# A nanobody against a DUF4911 domain

A valine near the end of a β-strand sits at the centre of this binding site. It offers backbone groups for hydrogen bonding and a branched side chain for hydrophobic contact, with arginines nearby and a helix alongside. The target is a DUF4911 domain-containing protein from Myxococcota, and the binder is a 126-residue nanobody. All structures and binding effects described here are computed, not measured.

Target sequence: MVGDGMVIRRIVIRAADVVFLKGIVEAHEGIAQVFAENGGDLTLAAPADRQAELDQLVDSLLLEIPGHPRP

Starting nanobody: QVQLVESGGGLVQAGDSLRLSCAASGRTDSILWMAWFRQAPGKEREFVAAISRSGVVTYYADSVRGRFTISKDNAKNTVNLRMNSLKSEDTAIYYCAAGGVIVIRVPFREEYVDYWGQGTQVTVSS

Modelled complex:
Amino acid sequence: MVGDGMVIRRIVIRAADVVFLKGIVEAHEGIAQVFAENGGDLTLAAPADRQAELDQLVDSLLLEIPGHPRP
Amino acid sequence: QVQLVESGGGLVQAGDSLRLSCAASGRTDSILWMAWFRQAPGKEREFVAAISRSGVVTYYADSVRGRFTISKDNAKNTVNLRMNSLKSEDTAIYYCAAGGVIVIRVPFREEYVDYWGQGTQVTVSS
Repeated sequence: MVGDGMVIRRIVIRAADVVFLKGIVEAHEGIAQVFAENGGDLTLAAPADRQAELDQLVDSLLLEIPGHPRP
Repeated sequence: QVQLVESGGGLVQAGDSLRLSCAASGRTDSILWMAWFRQAPGKEREFVAAISRSGVVTYYADSVRGRFTISKDNAKNTVNLRMNSLKSEDTAIYYCAAGGVIVIRVPFREEYVDYWGQGTQVTVSS
């Protein structure tokens, strides 16, 4: 559930990458909540005052997920 | 609220090189990637290349990999597409695109594009 003062990032990934993505988000100490739709359609939400940290997390996802071995 | 302006299109011969540029202006804080698509006569618009906001991650369609290079000048919010070894099959209107939907290891689909440029014509004669 997303409240006022939140920053939202929609993510489209392969369903096979969802568990790996969640592991990366968990490693970033609760900066963002992950809300999953069906398959690889996800939403990251973080408080607006933590946007810089969320942007770092997004960069980590962009770099690490393509390097993840195929399941 | 974001404007994308392409430049650099033109008429060239097969084997030539050409560089396209796309300048983004307006409220660009929501843009997390920029890309090029192209539409040849009688065909659907297709993905060509994309680059992340940081400039670190790039993606290419198989048809252009090794020949085209996408790069970004973050200070100017400008994305370039250097096209080498051009073929007649590369003839198309090239569109700059931008969006805030993070797309990782799946095809870049038109539905993920938030902003389009007007397009620039590239014509490659044999």

Numbering runs sequentially along each chain and follows no antibody scheme. The central valine is target V12. In the starting model, the nanobody's CDR3 lies along that strand, with I102 making backbone hydrogen bonds to target R10 and V12, and I104 to V12. Their side chains reach toward the target helix, which CDR2 also meets around D55, L62 and L63.

Every edit is made in the nanobody. Each design is compared with the template, meaning the best design up to that point.

## The CDR3 strand

Design 1 makes the edit V101T, and the prediction is reduced binding. In the template, V101 rests against target R10. Threonine keeps the branched shape but exchanges a methyl group for a hydroxyl, and the complex can no longer be modelled with confidence. Lost hydrophobic contact is a possible cause, though only in this particular sequence context. The template is unchanged.

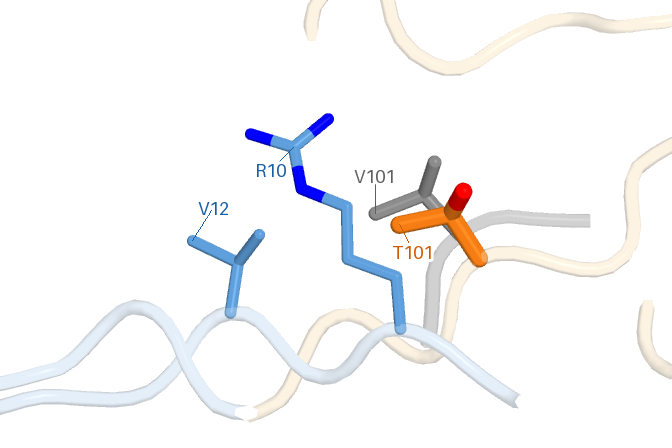
V101T beside target R10 and V12, with the old side chain in gray, the new one in orange and target residues in blue. The close-ups each come from a single predicted structure, whose polar contacts are dashed; the text goes by what most predictions agree on, which may be fewer bonds.

When V103T is introduced in design 2, predicted binding declines. V103 in CDR3 only grazes target V12, yet the threonine variant has no reliable placement on the target. So light a contact does little to explain the loss, and the valine stays.

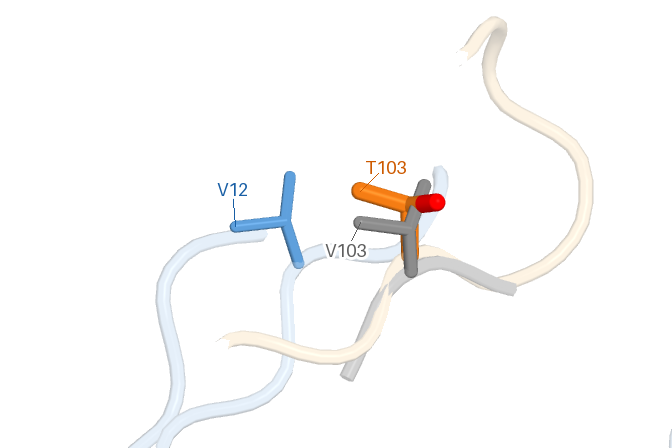
V103T beside target V12.

Design 3 combines G100N and V106T, which push computed binding downward. G100 brushes target R10, while V106 lies against target V12, I13 and R14. One edit restricts a flexible backbone position, and the other makes a hydrophobic contact more polar. With the binding geometry uncertain, either could be responsible. Neither is kept.

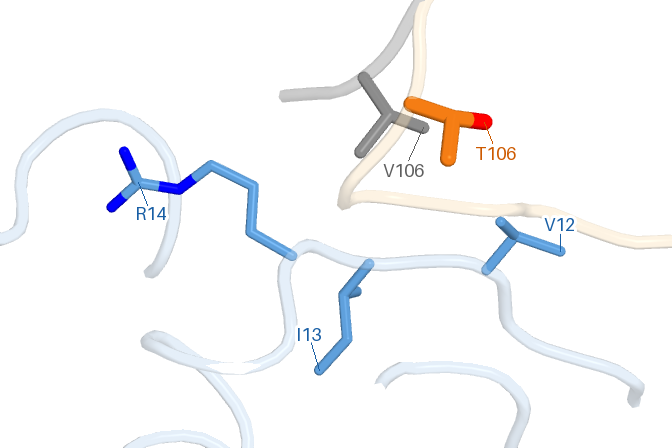
V106T near target V12, I13 and R14, with the variant laid onto the template's pose.

In design 4, I102S and V106T move modelled binding sharply downward. Besides pairing with the target backbone, I102 sets its side chain against target R9, I11 and V58. Serine is too short to fill that space, and V106T again adds a hydroxyl near target V12. No dependable complex emerges. Weakening two hydrophobic contacts at once plausibly accounts for this, and the pair is dropped.

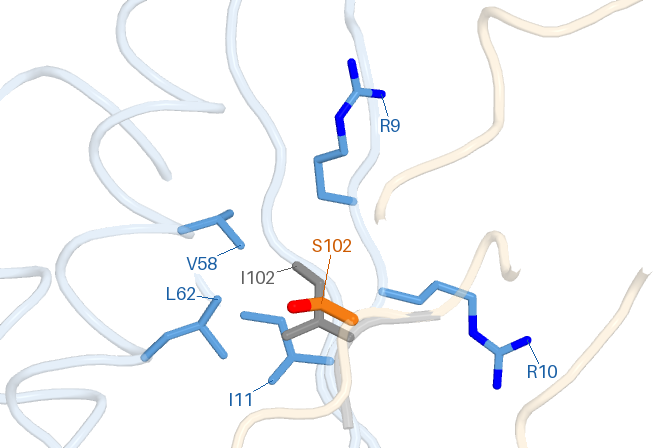
I102S among target R9, R10, I11, V58 and L62.

## Between strand and helix

Design 5 carries V57Y and I104W, and the likely result is no real difference in predicted affinity. The nanobody does shift, however. In CDR2, position 57 trades target L62 and L63 for D59 and S60. W104 keeps the backbone bond to target V12, reaches target F20, L21 and I24, and hydrogen-bonds to E64, but gives up isoleucine's contacts with L62, I65 and P66.

Elsewhere, nanobody W33, A50 and S52 find the helix, while R53 loses its salt bridge to target D55. The gains and losses appear to cancel, and the template stands.

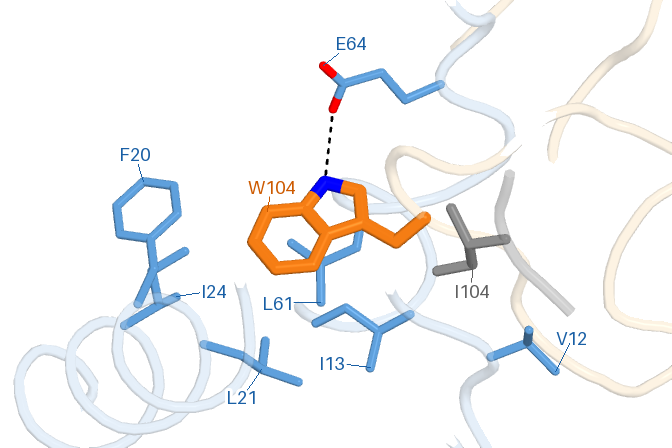
I104W among target V12, I13, F20, L21, I24, L61 and E64.

Design 6 changes the binder by R105G, and what follows is a predicted enhancement of binding. R105 in CDR3 looks well connected, forming a salt bridge with target D17 and hydrogen bonds to the backbone of I65 and P66. It also holds a positive charge close to target R14. Glycine merely skims target R14, P66, G67 and H68.

Nanobody S52 and S54 now hydrogen-bond to target D59, although V56 and V106 lose some hydrophobic contact. Relief of charge repulsion may help, as may the room and backbone freedom that glycine allows. This design becomes the template.

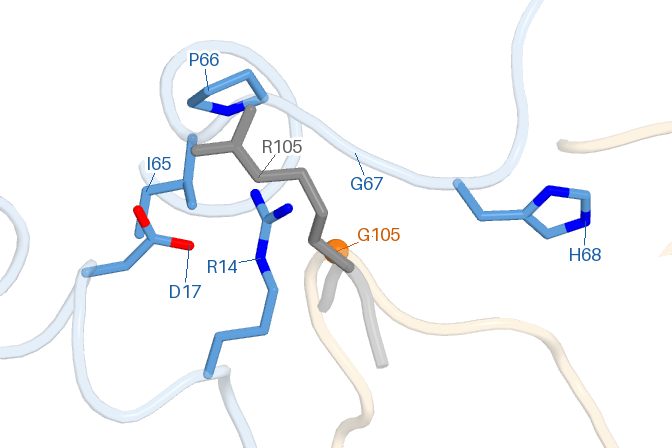
R105G near target R14, D17, I65, P66, G67 and H68.

## CDR2 and the middle of the strand

For design 7, with R53S and G100N, the prediction is weaker binding. R53 in CDR2 forms a salt bridge with target D55, despite lying near the like-charged R9. Neither S53 nor N100 holds a lasting contact with the target, and the bond from nanobody S52 to target D59 also disappears. Losing the grip on the acidic helix is a reasonable explanation, but G100N may contribute. Both edits are discarded.

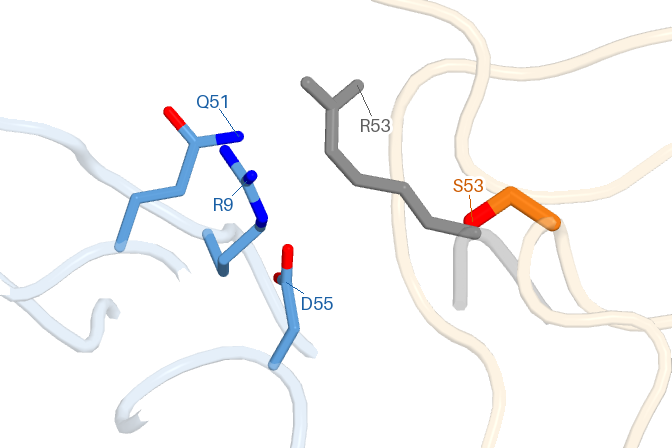
R53S near target R9, Q51 and D55.

When I102V enters the template in design 8, predicted binding holds steady. Valine preserves the backbone bonds to target R10 and V12 and the contact with I11, and it also meets V58. It is one carbon smaller than isoleucine but still hydrophobic and β-branched, a shape well suited to strands. With no clear gain, the template keeps isoleucine.

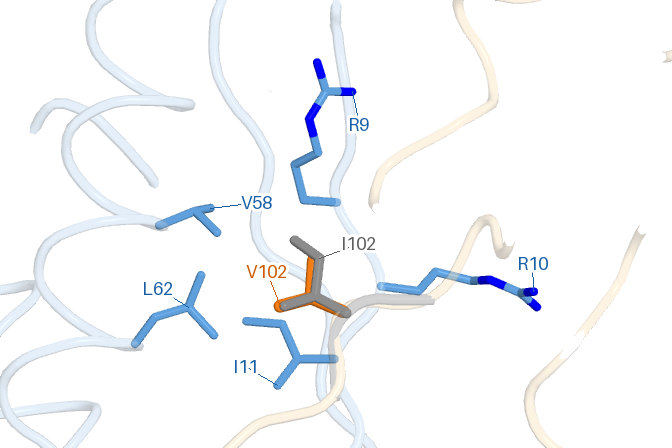
I102V among target R9, R10, I11, V58 and L62.

Design 9, I102P, drives computed binding far downward. Proline has no backbone NH to donate, and its ring resists the geometry of a regular strand. It therefore cannot reproduce both of I102's bonds to target R10 and V12, which probably explains why the model finds no convincing complex. The edit is not kept.

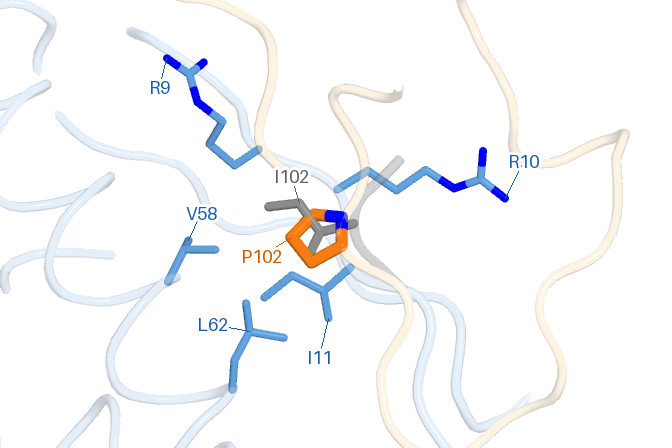
I102P among target R9, R10, I11, V58 and L62.

## The loops around target R14 and H68

With G105H in design 10, modelled binding falls steeply. Where glycine makes only glancing contact, histidine presses against target R14 and P66, hydrogen-bonding to R14 and to the P66 backbone. These added contacts do not explain the loss. A side chain here may cost more in crowding or backbone strain than its bonds return, and glycine stays.

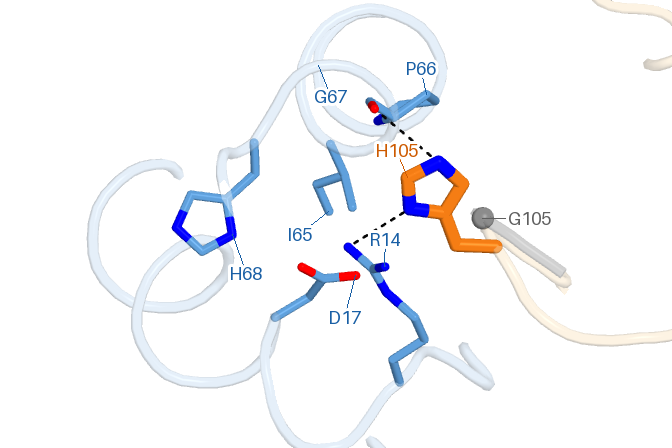
G105H near target R14, D17, I65, P66, G67 and H68.

Design 11 makes the edit V106P, and the expected result is a large loss of affinity. In the current template, V106 just reaches target H68, so there is little direct contact to lose. Even so, the proline variant cannot be placed with confidence. Its ring may force an unsuitable turn just after the paired stretch of CDR3. The valine remains.

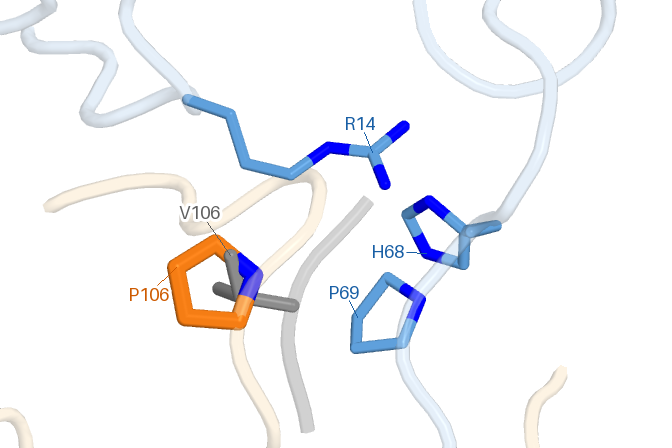
V106P near target R14, H68 and P69.

Design 12 changes the binder by Y59W and P107V, and predicted binding is impaired. Y59 in CDR2 lightly touches target L62, H68 and P69, whereas tryptophan sits firmly against L62 and P69 and bonds to the P69 backbone. Position 107 exchanges a faint contact with target H68 for one with P69.

Nanobody I102 meanwhile loses target I11 and gains L62. The new contacts at the edge may disturb the central strand, or CDR3 may miss proline's rigidity. The edits cannot be separated, and neither goes forward.

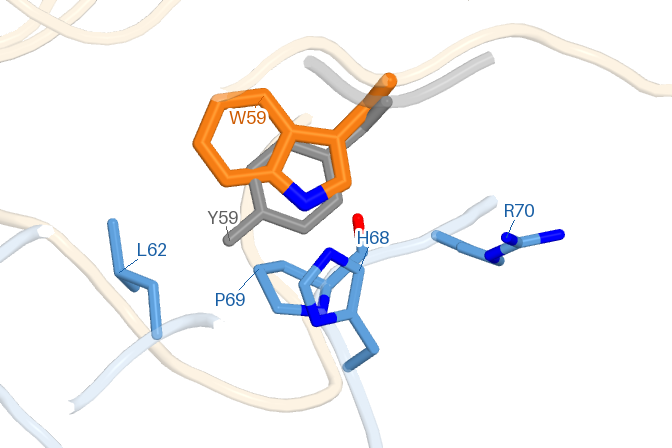
Y59W near target L62, H68, P69 and R70.

For design 13, with G105W and P107H, the prediction is reduced binding. W105 leans on target R14 in place of glycine's light contacts along the P66 to H68 loop, and H107 finds no steady partner. Nanobody I104 gains target P66, but V101 loses V12. The result is consistent with bulk being unwelcome at 105, although the loss of proline could also matter. The template is retained.

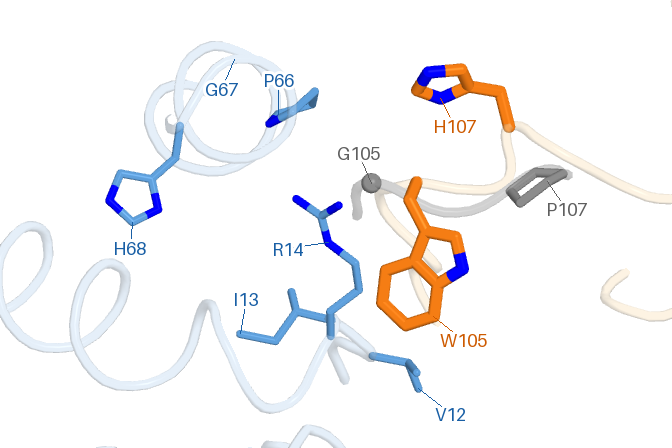
G105W and P107H near target V12, I13, R14, P66, G67 and H68.

## CDR1 and CDR3 along the target strand

When L32W and I102F are introduced in design 14, predicted binding declines severely. L32 in CDR1 rests on target R9, and I102 lies against target I11 within the paired strands. Both become rigid aromatic residues, and the model no longer settles on a trustworthy arrangement. Overfilling the space around the strand is plausible, but cannot be assigned to either edit alone. Both are left behind.

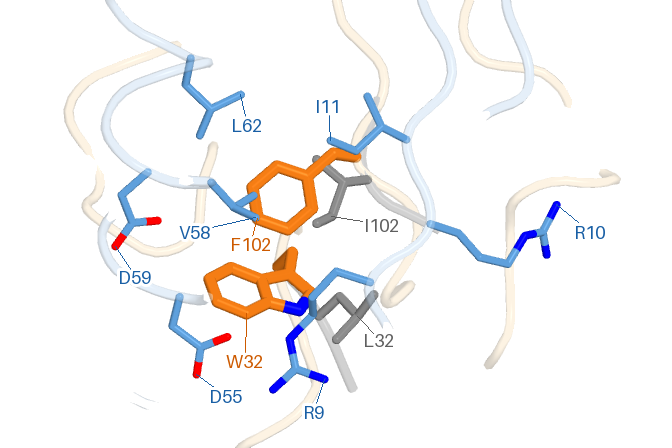
L32W and I102F near target R9, R10, I11, D55, V58, D59 and L62.

In design 15, G100A and G105Y push computed binding downward. A100 grazes target R10 just as glycine does. Y105 lies against target I13 and R14, and nanobody V101 again loses target V12, as it does in the tryptophan design. This suggests that a ring at 105 displaces the strand, though the two edits are not tested apart. Both glycines stay.

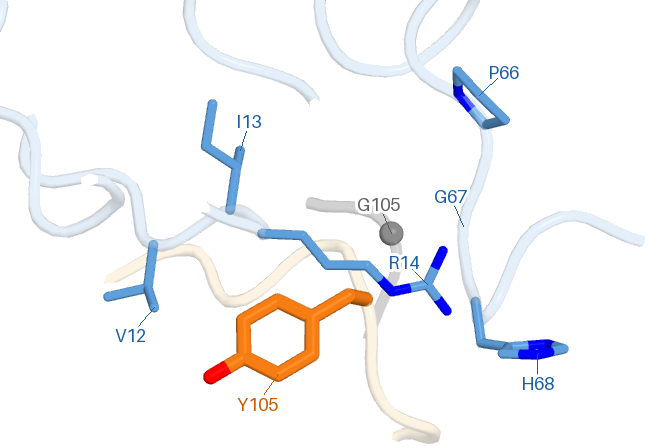
G105Y near target V12, I13, R14, P66, G67 and H68.

Design 16 tests I102S alone, and modelled binding moves downward. Serine retains the backbone bonds to target R10 and V12 but loses the side-chain contact with I11. Set beside the neutral result for valine, this suggests that the position needs hydrophobic contact in addition to strand pairing. Isoleucine is kept.

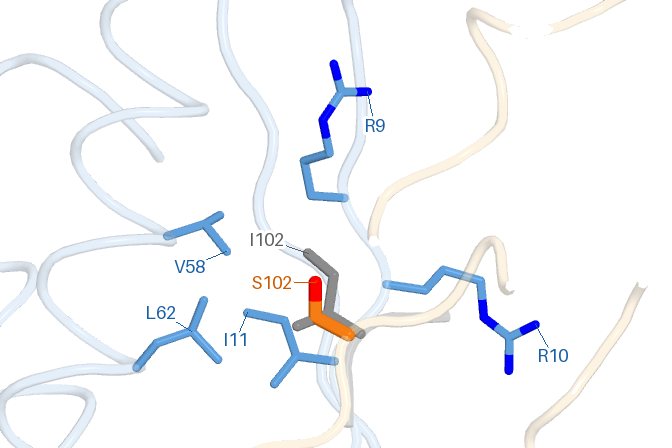
I102S among target R9, R10, I11, V58 and L62.

Design 17 makes the edit G105A, and the likely outcome is a loss in predicted affinity. Like glycine, alanine only skims the target, here at R14, D17, P66 and G67. Nanobody V106 and Y112 gain contacts, but CDR2 loses the S52 bond to target D59 and the R53 salt bridge to D55.

Since even a methyl group is unfavorable, charge relief alone cannot explain the preference for glycine. Close approach or backbone flexibility probably matters too. The template does not change.

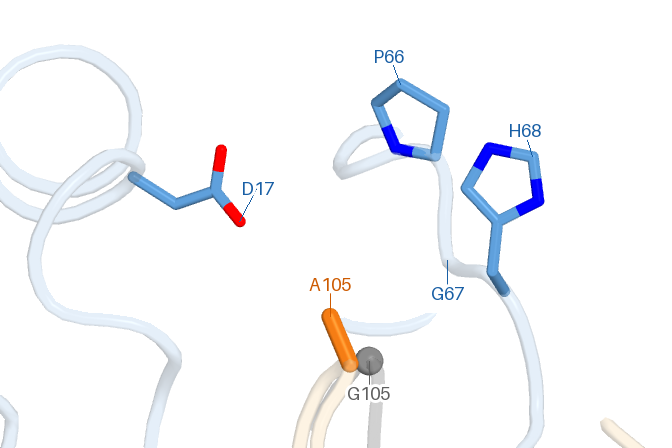
G105A near target D17, P66, G67 and H68.

Design 18 changes the binder by I31S and V101T, and what follows is a large predicted enhancement. I31 in CDR1 has no stable target contact, but S31 meets target R9, which nanobody L32 now leaves. T101 keeps valine's contacts with target R10 and V12 while giving up I11. Nanobody R53 is no longer close to target R9 and gains a salt bridge with D59, while I102 gains target L62 and V106 regains V12. The S52 bond to target D59 is lost.

A smaller residue in CDR1 may let the whole interface seat better. V101T is unfavorable alone in the starting design, however, and I31S is never tested alone, so the gain belongs to the pair in the presence of G105. This design becomes the template.

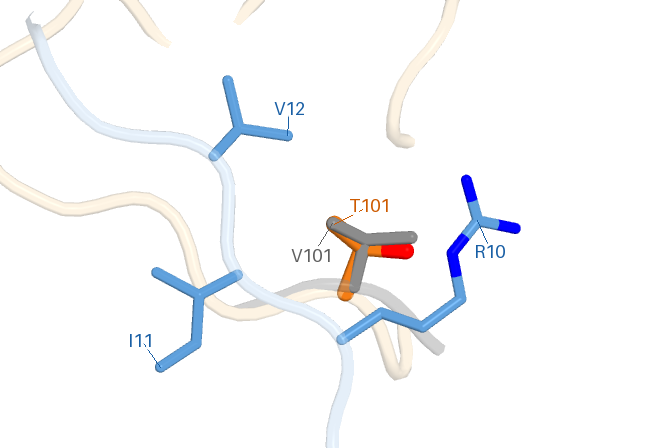
V101T beside target R10, I11 and V12.

For design 19, T101D, the prediction is greatly reduced binding. Aspartate forms a salt bridge with target R10 but loses threonine's contact with V12. Nanobody I102 also loses target L62, while P107 gains H68. Aspartate suits strands poorly and is costly to remove from water, so the salt bridge probably cannot repay what is given up. Threonine stays.

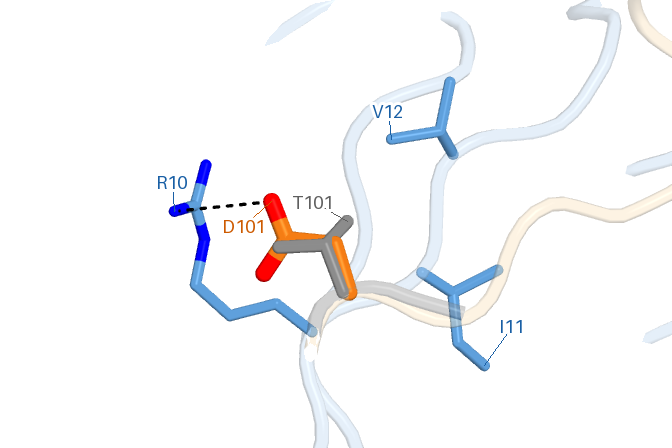
T101D beside target R10, I11 and V12.

## The assembled interface

The best design overall is design 18, which carries I31S, V101T and R105G. It is predicted to bind far better than the starting nanobody, and its interface is modelled with confidence.

Final nanobody: QVQLVESGGGLVQAGDSLRLSCAASGRTDSSLWMAWFRQAPGKEREFVAAISRSGVVTYYADSVRGRFTISKDNAKNTVNLRMNSLKSEDTAIYYCAAGGTIVIGVPFREEYVDYWGQGTQVTVSS

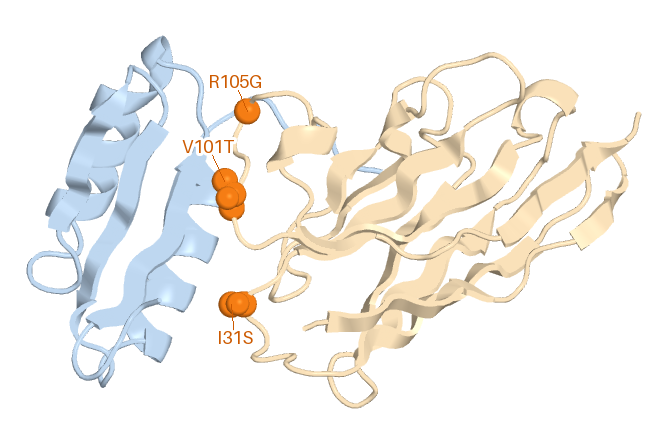
The final complex, with the target in pale blue, the nanobody in pale orange and the side chains that differ from the start as orange spheres.

## What this target wants from a binder

The predictions favor a CDR3 strand that pairs with the backbone of target R10 and V12 through binder positions 102 and 104. Position 102 is best served by isoleucine or valine, facing target I11 and V58. Isoleucine at 104 fills the space by target I13, L62 and I65, and tryptophan there, tested with V57Y, offers no net gain. The models also favor keeping valine at 103 and 106, and glycine at 105 over every other residue tried.

At 101 they favor an uncharged, β-branched residue against target R10 and V12, with threonine succeeding in the design that also has S31 and G105. On the helix, the best model places binder R53 and S54 by the acidic patch of target D55 and D59, and binder V56 and V57 against the leucine patch of L62 and L63.

The predictions disfavor proline at 102 or 106, serine at 102, aspartate at 101, and aromatic residues introduced together at 32 and 102. Around the target's arginines, an added salt bridge or hydrogen bond is no assurance of better computed binding. The models prefer an intact strand pairing with compact hydrophobic side chains around it.